The target was NAD(P)H-dependent oxidoreductase subunit E from Niameybacter sp.

Target sequence: MEVKVCVGSACYVKGSHEVIEELHEFIKMYHLEKQVVLKAAFCLGHCTEAVSVEIDGTVYGVPKEGVKDFFDQQIYRSVRPCK

Starting nanobody, numbered sequentially along the chain: QVQLVESGGGLVQPGGSLRLSCAASGFTSSILDMGWYRQAPGKQRELVARFGYGDATDYADSVKGRFTISGDNAKNTVYLQMNSLKPEDTAVYYCNALTVDYYDGDYLYYYWGQGTQVTVSS

Predicted starting complex, target first:
Amino acid sequence: MEVKVCVGSACYVKGSHEVIEELHEFIKMYHLEKQVVLKAAFCLGHCTEAVSVEIDGTVYGVPKEGVKDFFDQQIYRSVRPCK
Amino acid sequence: QVQLVESGGGLVQPGGSLRLSCAASGFTSSILDMGWYRQAPGKQRELVARFGYGDATDYADSVKGRFTISGDNAKNTVYLQMNSLKPEDTAVYYCNALTVDYYDGDYLYYYWGQGTQVTVSS
């Protein structure tokens, strides 16, 4: 599963570092390093108020305070061990 | 593979100063940002300062005005100048780096140094 996080300057000031850091920590915590990879992307969503994250062509706005909920709903449910 | 080499920790009296350095090597990837975190015994690791994309800086409220982060992009190095040190600054200080591997699919990697002890004690 590829998760692309916007690292452009506009997203960086919205908190892309914190989104990436928390996603890495959750991936490690749930032992998903072989199933989920984080990739850089640029200019995914100027229309969002949050950090743009793309999964399978769908762009999500992820606020730095909402990374846990995003991970649970969009990443963990897709790659759970019983899958 | 980025390797982070920390230096500059030690024992210092209250009101003193230390300068931490963190040099990144292993140049197969681009560094997006570097920063300093600290962890005191029995506490969660916390951000101290980050030197980020476009030279943006971010500081914990507890260190603003006393600590200064700076970077040298030519050397892939970040510095933390710590002034007016207090006993509550005592912790292991960790360097970290967020990188992008443009040669291998734009993968994001998060690296940590091994930590350097800072002790502020009379």
């Amino acid at each position: 599963m590829e998760v692309k996080v916007c690292v452009g300057s506009a997203c960086y000031v919205k908190g892309s570092h914190e989104v990436i850091e928390e996603l890495h920590e959750f991936i490690k915590m749930y032992h998903l390093e072989k199933q989920v990879v984080l990739k850089a992307a640029f200019c995914l969503g100027h229309c969002t108020e949050a950090v743009s994250v793309e999964i399978d062509g769908t762009v999500y706005g992820v606020p730095k305070e909402g990374v846990k909920d995003f991970f649970d709903q969009q990443i963990y449910r897709s790659v759970r061990p019983c899958k | 593979q980025v390797q982070l080499v920390e230096s500059g920790g030690g024992l210092v009296q209250p009101g003193g100063s230390l300068r931490l350095s963190c040099a990144a090597s292993g140049f197969t990837s681009s560094i997006l940002d570097m920063g300093w975190y600290r962890q005191a015994p029995g506490k969660q690791r916390e951000l101290v300062a980050r030197f980020g994309y476009g030279d943006a800086t971010d500081y914990a409220d507890s260190v603003k005005g006393r600590f200064t982060i700076s970077g040298d992009n030519a050397k892939n190095t970040v510095y933390l100048q710590m002034n007016s040190l207090k006993p509550e600054d005592t912790a292991v200080y960790y360097c970290n780096a967020l990188t992008v591997d443009y040669y291998d699919g734009d993968y994001l990697y998060y690296y940590w140094g091994q930590g350097t002890q800072v002790t502020v004690s009379s």

Every structure and outcome described here came from computational prediction, not from measurement.

## Step 1: G52T, Y107R, Y110V

The first step combined G52T in CDR2 with Y107R and Y110V in CDR3. Binder G52 had grazed target Y12, Y107 had rested on target V37 and K39, and Y110 had lain across target H17, E21 and H24, hydrogen-bonding to H17.

The combination was predicted to be advantageous and became the best design so far. T52 packed against target Y12, while R107 kept only target V37 and V110 only target H24. Binder V100 lost its packing with target A40, but binder N96 gained a hydrogen bond to target H17 and framework W112 reached target E21. Removing the bulky Y110 may have let these neighbours approach, although no substitution was tested alone.

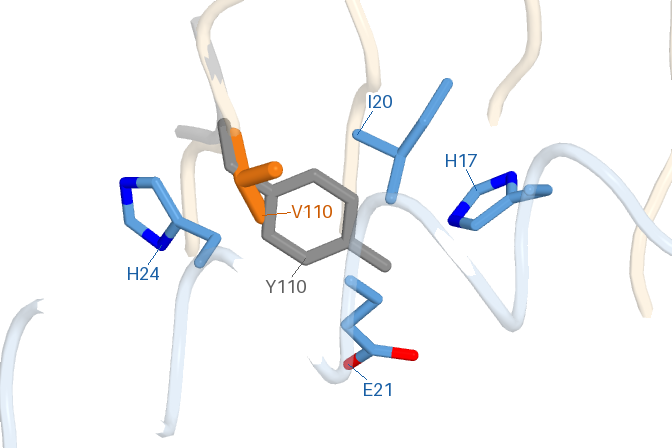
Y110V beside target H17, I20, E21 and H24, with the old side chain gray, the new one orange and target residues blue. Throughout, dashed lines are the polar contacts of just the one model drawn; the discussion ignores those that don't recur across predictions.

## Step 2: T52V

T52V replaced a hydroxyl with a methyl group on the CDR2 residue touching target Y12. It was predicted to be neutral, and threonine stayed. Valine met the same ring, and binder V110 added a contact with target E21. The hydroxyl therefore seemed dispensable.

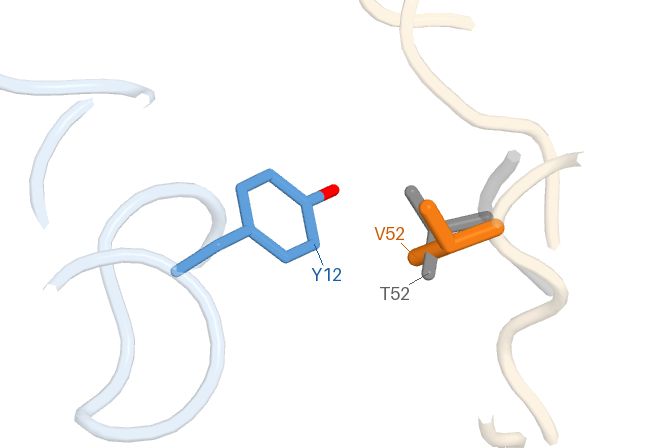
T52V next to target Y12.

## Step 3: R50K, L98T, G105D

R50K in CDR2 came with L98T and G105D in CDR3. R50 had packed against and hydrogen-bonded to target H17 while forming a salt bridge with target E18. L98 had touched target H17 and I20, and G105 had skimmed target K39.

The set was predicted to be tolerated, without improvement, and was not kept. K50 retained only the packing, T98 scarcely reached target I20, and binder D33 stopped packing against target H17. D105 formed a salt bridge with target K39 but approached the like charge of target E2. Gains and losses may have cancelled.

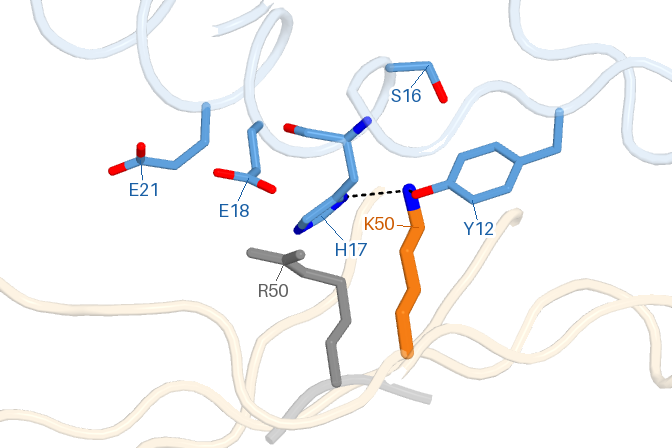
R50K among target Y12, H17, E18 and E21.

## Step 4: S30R, T52G, Y102E

S30R, T52G and Y102E altered one residue in each CDR. S30 had lacked a steady partner, whereas T52 had leaned on target Y12 and Y102 on target F42.

The predicted effect was neutral, leaving the best design so far unchanged. R30 only brushed target F42, G52 hardly met target Y12, and E102 made no lasting contact. Neither of the old packing contacts appeared essential.

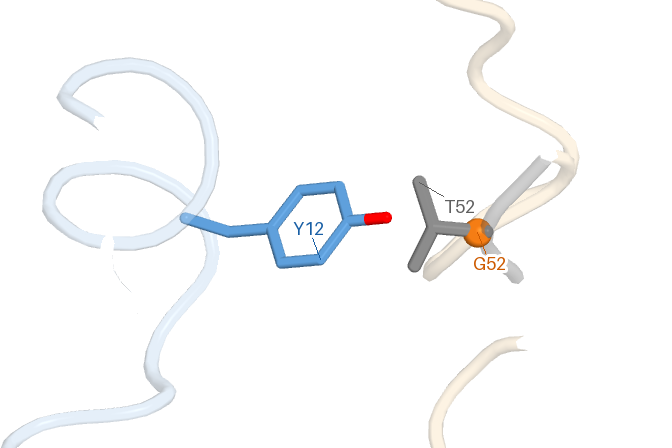
T52G beside target Y12.

## Step 5: L108R

L108R placed a charged side chain in CDR3. The leucine had nestled against target I20, L38, K39 and A40, with a backbone hydrogen bond to the main chain of L38.

This substitution was predicted to be severely damaging and was discarded. The model could no longer place the binder reliably. Arginine probably suited this largely nonpolar patch poorly, since burying a charge is costly and target K39 was also positive.

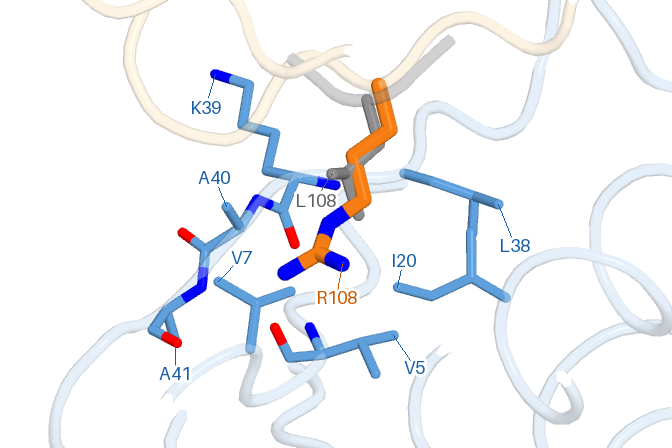
L108R laid onto the earlier design's pose, near target V5, V7, I20, L38, K39 and A40.

## Step 6: L32T, R50K, L98R

Here L32T in CDR1 joined R50K and L98R. L32 had contacted target V7, R50 target H17 and E18, and L98 target H17 and I20.

Together they were predicted to be strongly deleterious, and none was retained. No dependable binding arrangement emerged. Because R50K had appeared in a tolerated set, replacing the two leucines with polar or charged residues was the likelier cause.

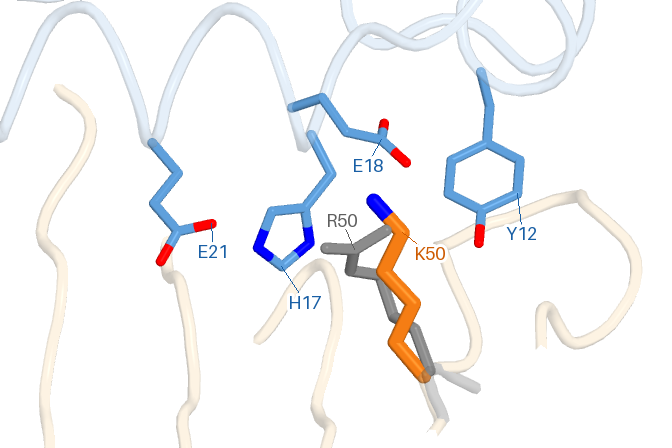
R50K superimposed on the earlier design's pose, with target Y12, H17, E18 and E21.

## Step 7: D33V, R50Y, L108F

D33V in CDR1 was combined with R50Y and L108F. Both D33 and R50 had hydrogen-bonded to target H17, and L108 had occupied the patch around target I20 and L38.

The variant was dropped, as the changes were predicted to be highly damaging. Its position on the target was uncertain. Larger rings or a branched residue at binder position 33 might have crowded the interface, but their effects could not be separated.

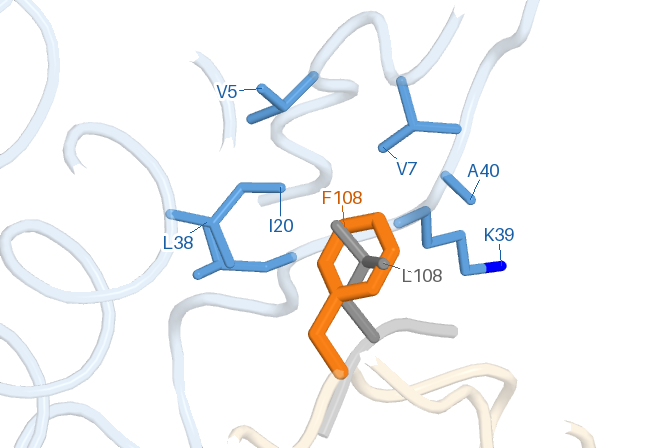
L108F with target V5, V7, I20, L38, K39 and A40.

## Step 8: D33S

D33S shortened the CDR1 residue that had packed against and hydrogen-bonded to target H17. Predicted to be beneficial, it entered the best design so far.

Serine kept the hydrogen bond without the packing, while binder N96 lost its bond to target H17 and W112 its contact with target E21. These losses did not explain the gain. Possibly a small, uncharged residue was cheaper to bury than a carboxylate.

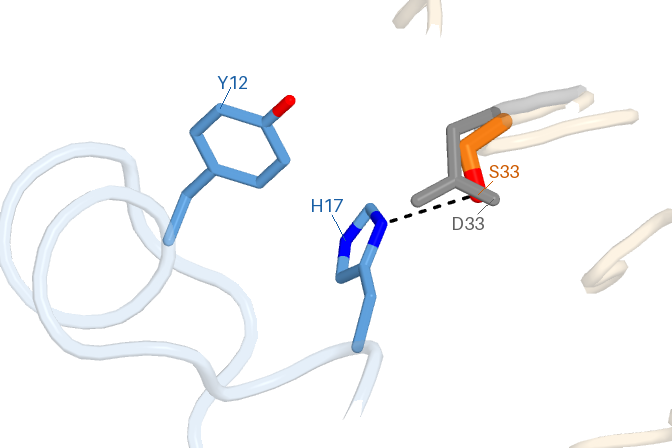
D33S alongside target Y12 and H17.

## Step 9: R50F

R50F exchanged a charge for an aromatic ring in CDR2. By this point R50 lay against target Y12 and H17 and formed a salt bridge with target E21.

The substitution was predicted to be advantageous and was carried forward. F50 packed against both target rings. Binder S33 gained packing and a hydrogen bond with target Y12, and framework Y37 traded its bond to target E21 for contact with target H17. Binder A56 left target Y12, and D58 no longer sat near the like-charged target E18. Nonpolar packing against the two rings apparently mattered more than the salt bridge.

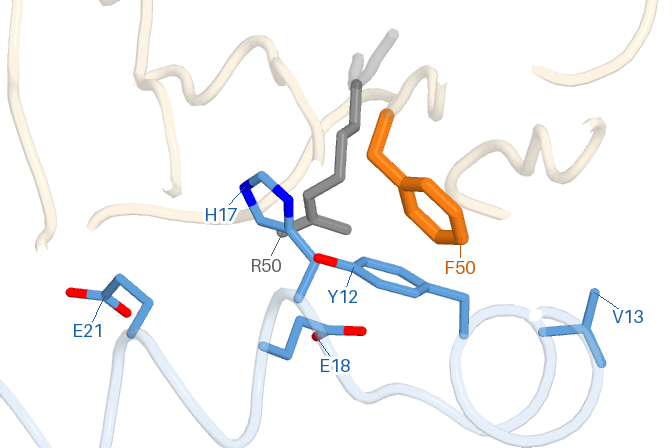
R50F amid target Y12, V13, H17, E18 and E21.

## Step 10: G35W

G35W put the largest side chain where a CDR1 glycine had only skimmed target H17. It was predicted to be deleterious, so glycine remained.

Tryptophan reached target H17 and E18, but binder Y37 and L47 lost their respective contacts with those residues, and S33 lost its hydrogen bond to target Y12. The added bulk seemed to displace useful neighbours.

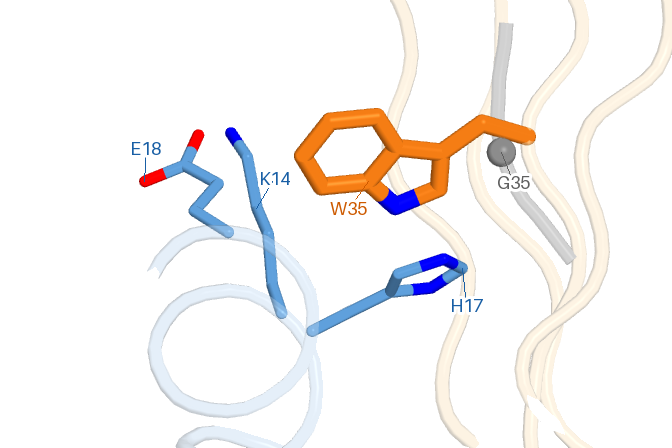
G35W near target K14, H17 and E18.

## Step 11: G105Q, D106E, R107G

G105Q, D106E and R107G changed consecutive CDR3 residues. G105 had grazed target K39, D106 had paired backbone to backbone with target A40, and R107 had rested on target V37.

The trio was predicted to be damaging and was set aside. Q105 hydrogen-bonded to target K39 and E106 preserved the backbone bond, but G107 gave up target V37. Lost packing or altered loop flexibility may have outweighed the new bond.

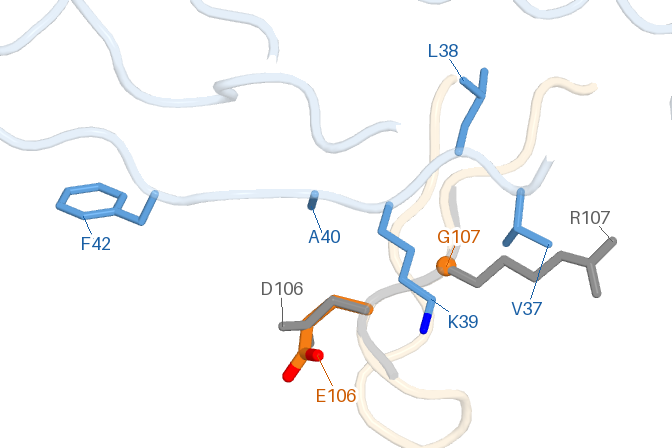
D106E and R107G along target V37, L38, K39, A40 and F42.

## Step 12: L32I, S33R, R107F

This step brought together L32I, S33R and R107F. L32 had touched target V7, S33 had hydrogen-bonded to target Y12 and H17, and R107 had contacted target V37.

A strongly deleterious effect was predicted, and the best design so far stood. The complex could not be modelled with confidence. Forcing arginine into serine's small space was a plausible cause, though it was not isolated.

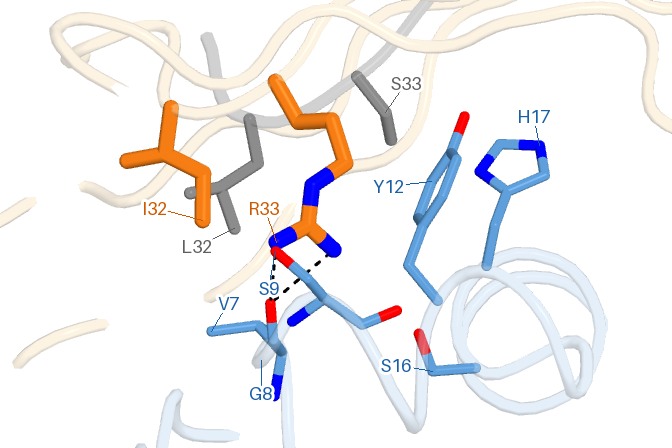
S33R and L32I near target V7, S9, Y12 and H17.

## Step 13: F50R, T52L, D106Y

F50R and T52L in CDR2 accompanied D106Y in CDR3. F50 had covered target Y12 and H17, T52 had touched Y12, and D106 had bonded to the backbone of target A40.

These substitutions were predicted to be damaging and were not adopted. R50 hydrogen-bonded to both rings and paired with target E18, L52 retained target Y12, and Y106 added packing against target A40 and F42. However, binder S33 lost its hold on target Y12, and binder R45 its salt bridge with target E21. Given step 9, removing phenylalanine probably contributed.

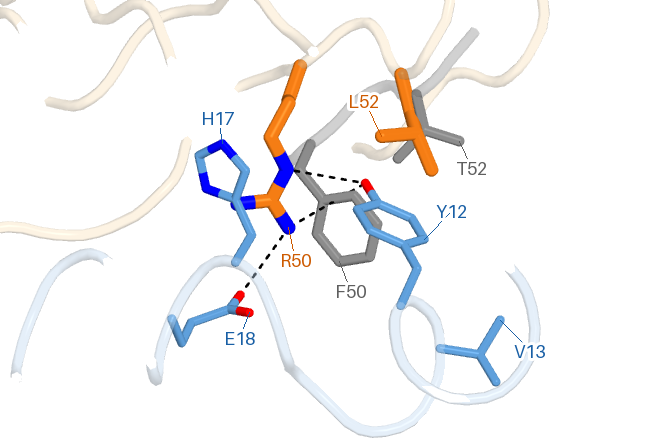
F50R and T52L with target Y12, V13, H17 and E18.

## Step 14: S33A, L98I, D106R

S33A in CDR1 accompanied L98I and D106R in CDR3. S33 had hydrogen-bonded to target Y12 and H17, L98 had lain against target H17 and I20, and D106 had made its backbone bond with target A40.

The set was predicted to be beneficial, giving a new best design so far. A33 packed against target Y12 without hydrogen bonds, and I98 kept leucine's partners. R106 preserved the backbone bond and added packing against target A40 and F42. That extra surface may have helped, but the credit could not be divided.

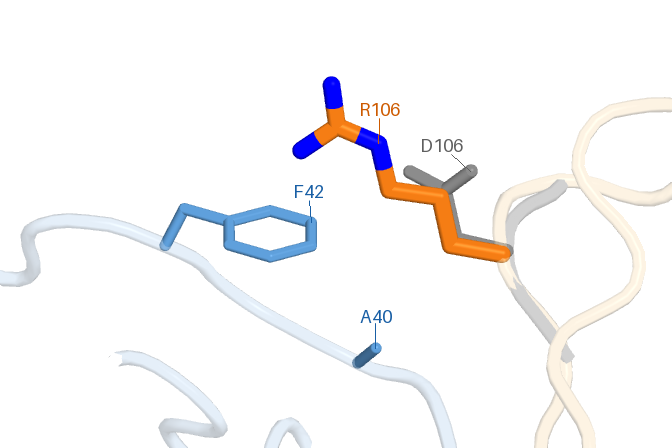
D106R beside target A40 and F42.

## Step 15: A33V, N96R, R107V

A33V was tried with the CDR3 substitutions N96R and R107V. A33 had touched target Y12, N96 had again been hydrogen-bonded to target H17, and R107 had met target V37.

Predicted to be severely damaging, the combination was left behind. V33 shifted to target H17, R96 kept the hydrogen bond, and V107 touched target V37 and K39. Framework Y37 lost its packing with target H17 and E21, suggesting that larger residues had crowded the histidine's surroundings.

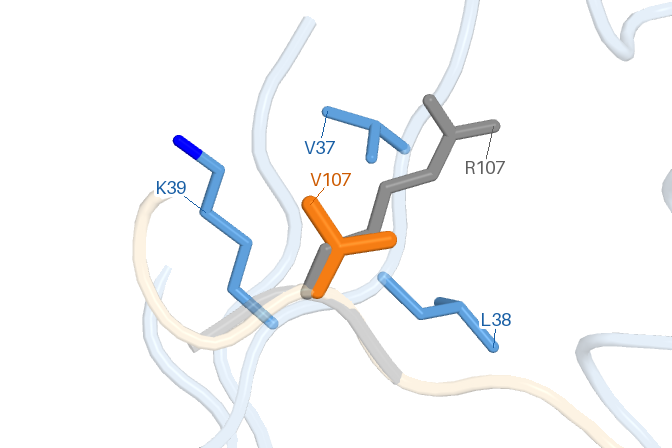
R107V next to target V37, L38 and K39.

## Step 16: L32P, R107S, V110P

L32P, R107S and V110P replaced binder residues that had contacted target V7, V37 and H24, respectively. They were predicted to be highly deleterious and were rejected.

No trustworthy pose remained to inspect. Proline restricts the backbone and lacks an amide hydrogen, so distortion of CDR1 or CDR3 was one possible explanation.

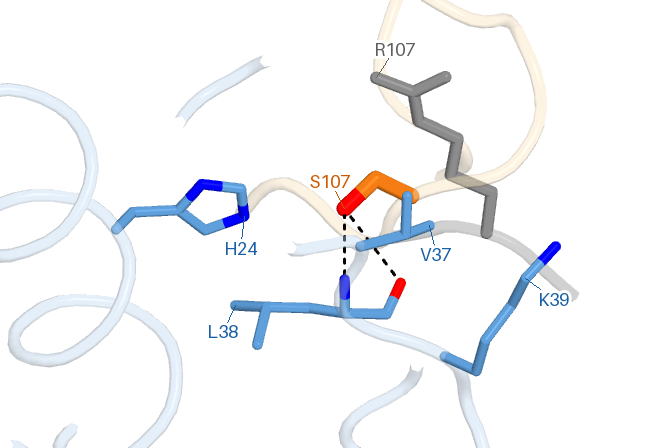
R107S with target H24, V37, L38 and K39.

## Step 17: V100G, Y102K, L108G

V100G, Y102K and L108G all lay in CDR3. V100 and Y102 had only brushed target A40 and F42, respectively, while L108 had sat against target I20, L38, K39 and A40.

The predicted effect was strongly damaging, and nothing was kept. The binder's placement became unreliable. Losing the leucine side chain was a likely contributor, consistent with step 5, although two new glycines could also have loosened the loop.

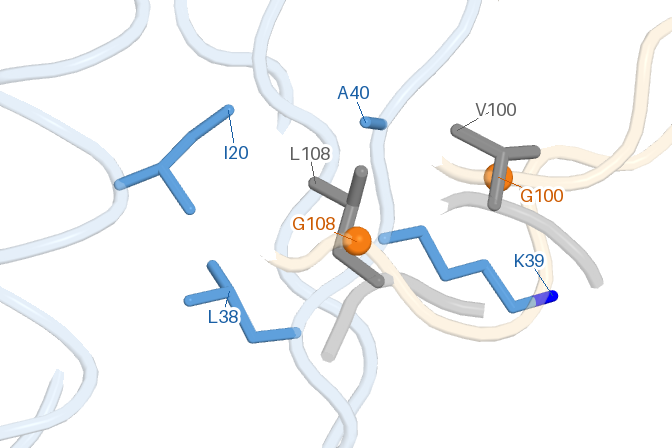
L108G and V100G near target I20, L38, K39 and A40.

## Step 18: A56P

A56P changed a CDR2 residue that had scarcely reached target V13. It was predicted to be severely deleterious, so alanine stayed.

Proline found no steady partner, and the binder shifted. Binder L32, G35 and Y37 made new interactions, but F50 lost target H17, L47 lost target E18, and Y37 lost target E21. A constraint on loop shape may have disturbed the wider interface.

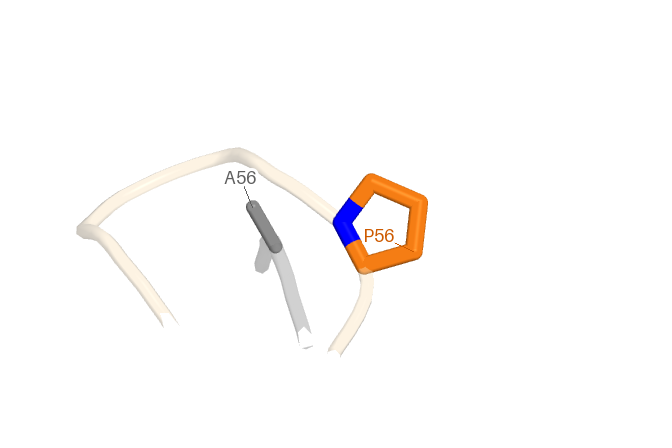
A56P with the old binder laid onto the new pose and no target residue close enough to be drawn.

## Step 19: G105I

G105I added a branched side chain where CDR3 had lightly touched target K39. This was predicted to be highly damaging and was not retained.

Isoleucine still only grazed target K39, while binder R106 lost its packing against target A40 and F42. The loop may have needed a backbone shape that β-branched residues adopt poorly. Glycine was not necessarily required, since aspartate had been tolerated alongside other changes in step 3.

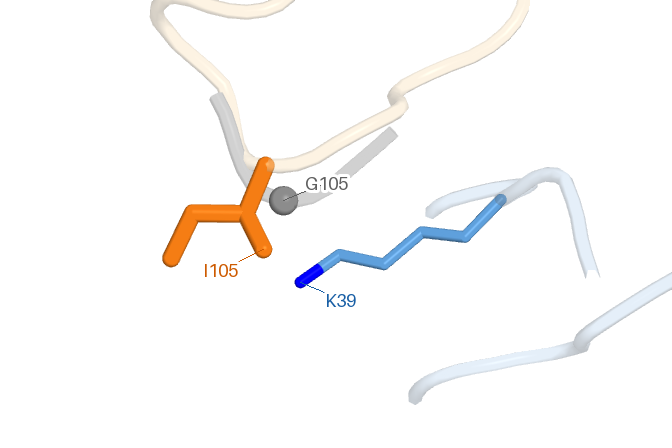
G105I beside target K39.

## The resulting design and its lessons

The overall best design came from step 14. Its substitutions, D33A, R50F, G52T, L98I, D106R, Y107R and Y110V, were together predicted to be strongly advantageous over the start, and its interface was modelled with confidence.

Final sequence: QVQLVESGGGLVQPGGSLRLSCAASGFTSSILAMGWYRQAPGKQRELVAFFTYGDATDYADSVKGRFTISGDNAKNTVYLQMNSLKPEDTAVYYCNAITVDYYDGRRLYVYWGQGTQVTVSS

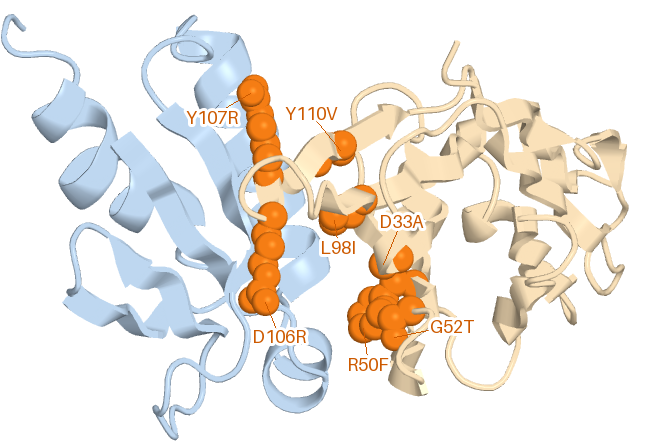
The whole final complex, with the target pale blue, the binder pale orange and side chains that differ from the start as orange spheres.

Around target Y12 and H17, the predictions favored phenylalanine at binder position 50 and a small, uncharged serine or alanine at 33. An aliphatic residue at 98 bridged target H17 and I20, and binder N96 supplied a hydrogen bond to H17. Framework Y37, L47 and W112 covered the helix at target H17, E18 and E21, while a compact valine at 110 met target H24.

Along the target strand from V37 to A40, the predictions favored leucine at binder position 108, with backbone hydrogen bonds from positions 106 and 108. Arginines at 106 and 107 offered long side chains for packing, though neither was tested alone. Nearby, binder L32 supplied nonpolar contact with target V7.

The predictions argued most directly against arginine at binder position 108, tryptophan at 35, proline at 56 and isoleucine at 105. Valine or arginine at 33 and replacements of L32 appeared only in damaging combinations. Overall, they favored close packing with room for neighbouring residues, and keeping binder positions 35, 56 and 105 small even though these hardly touched the target.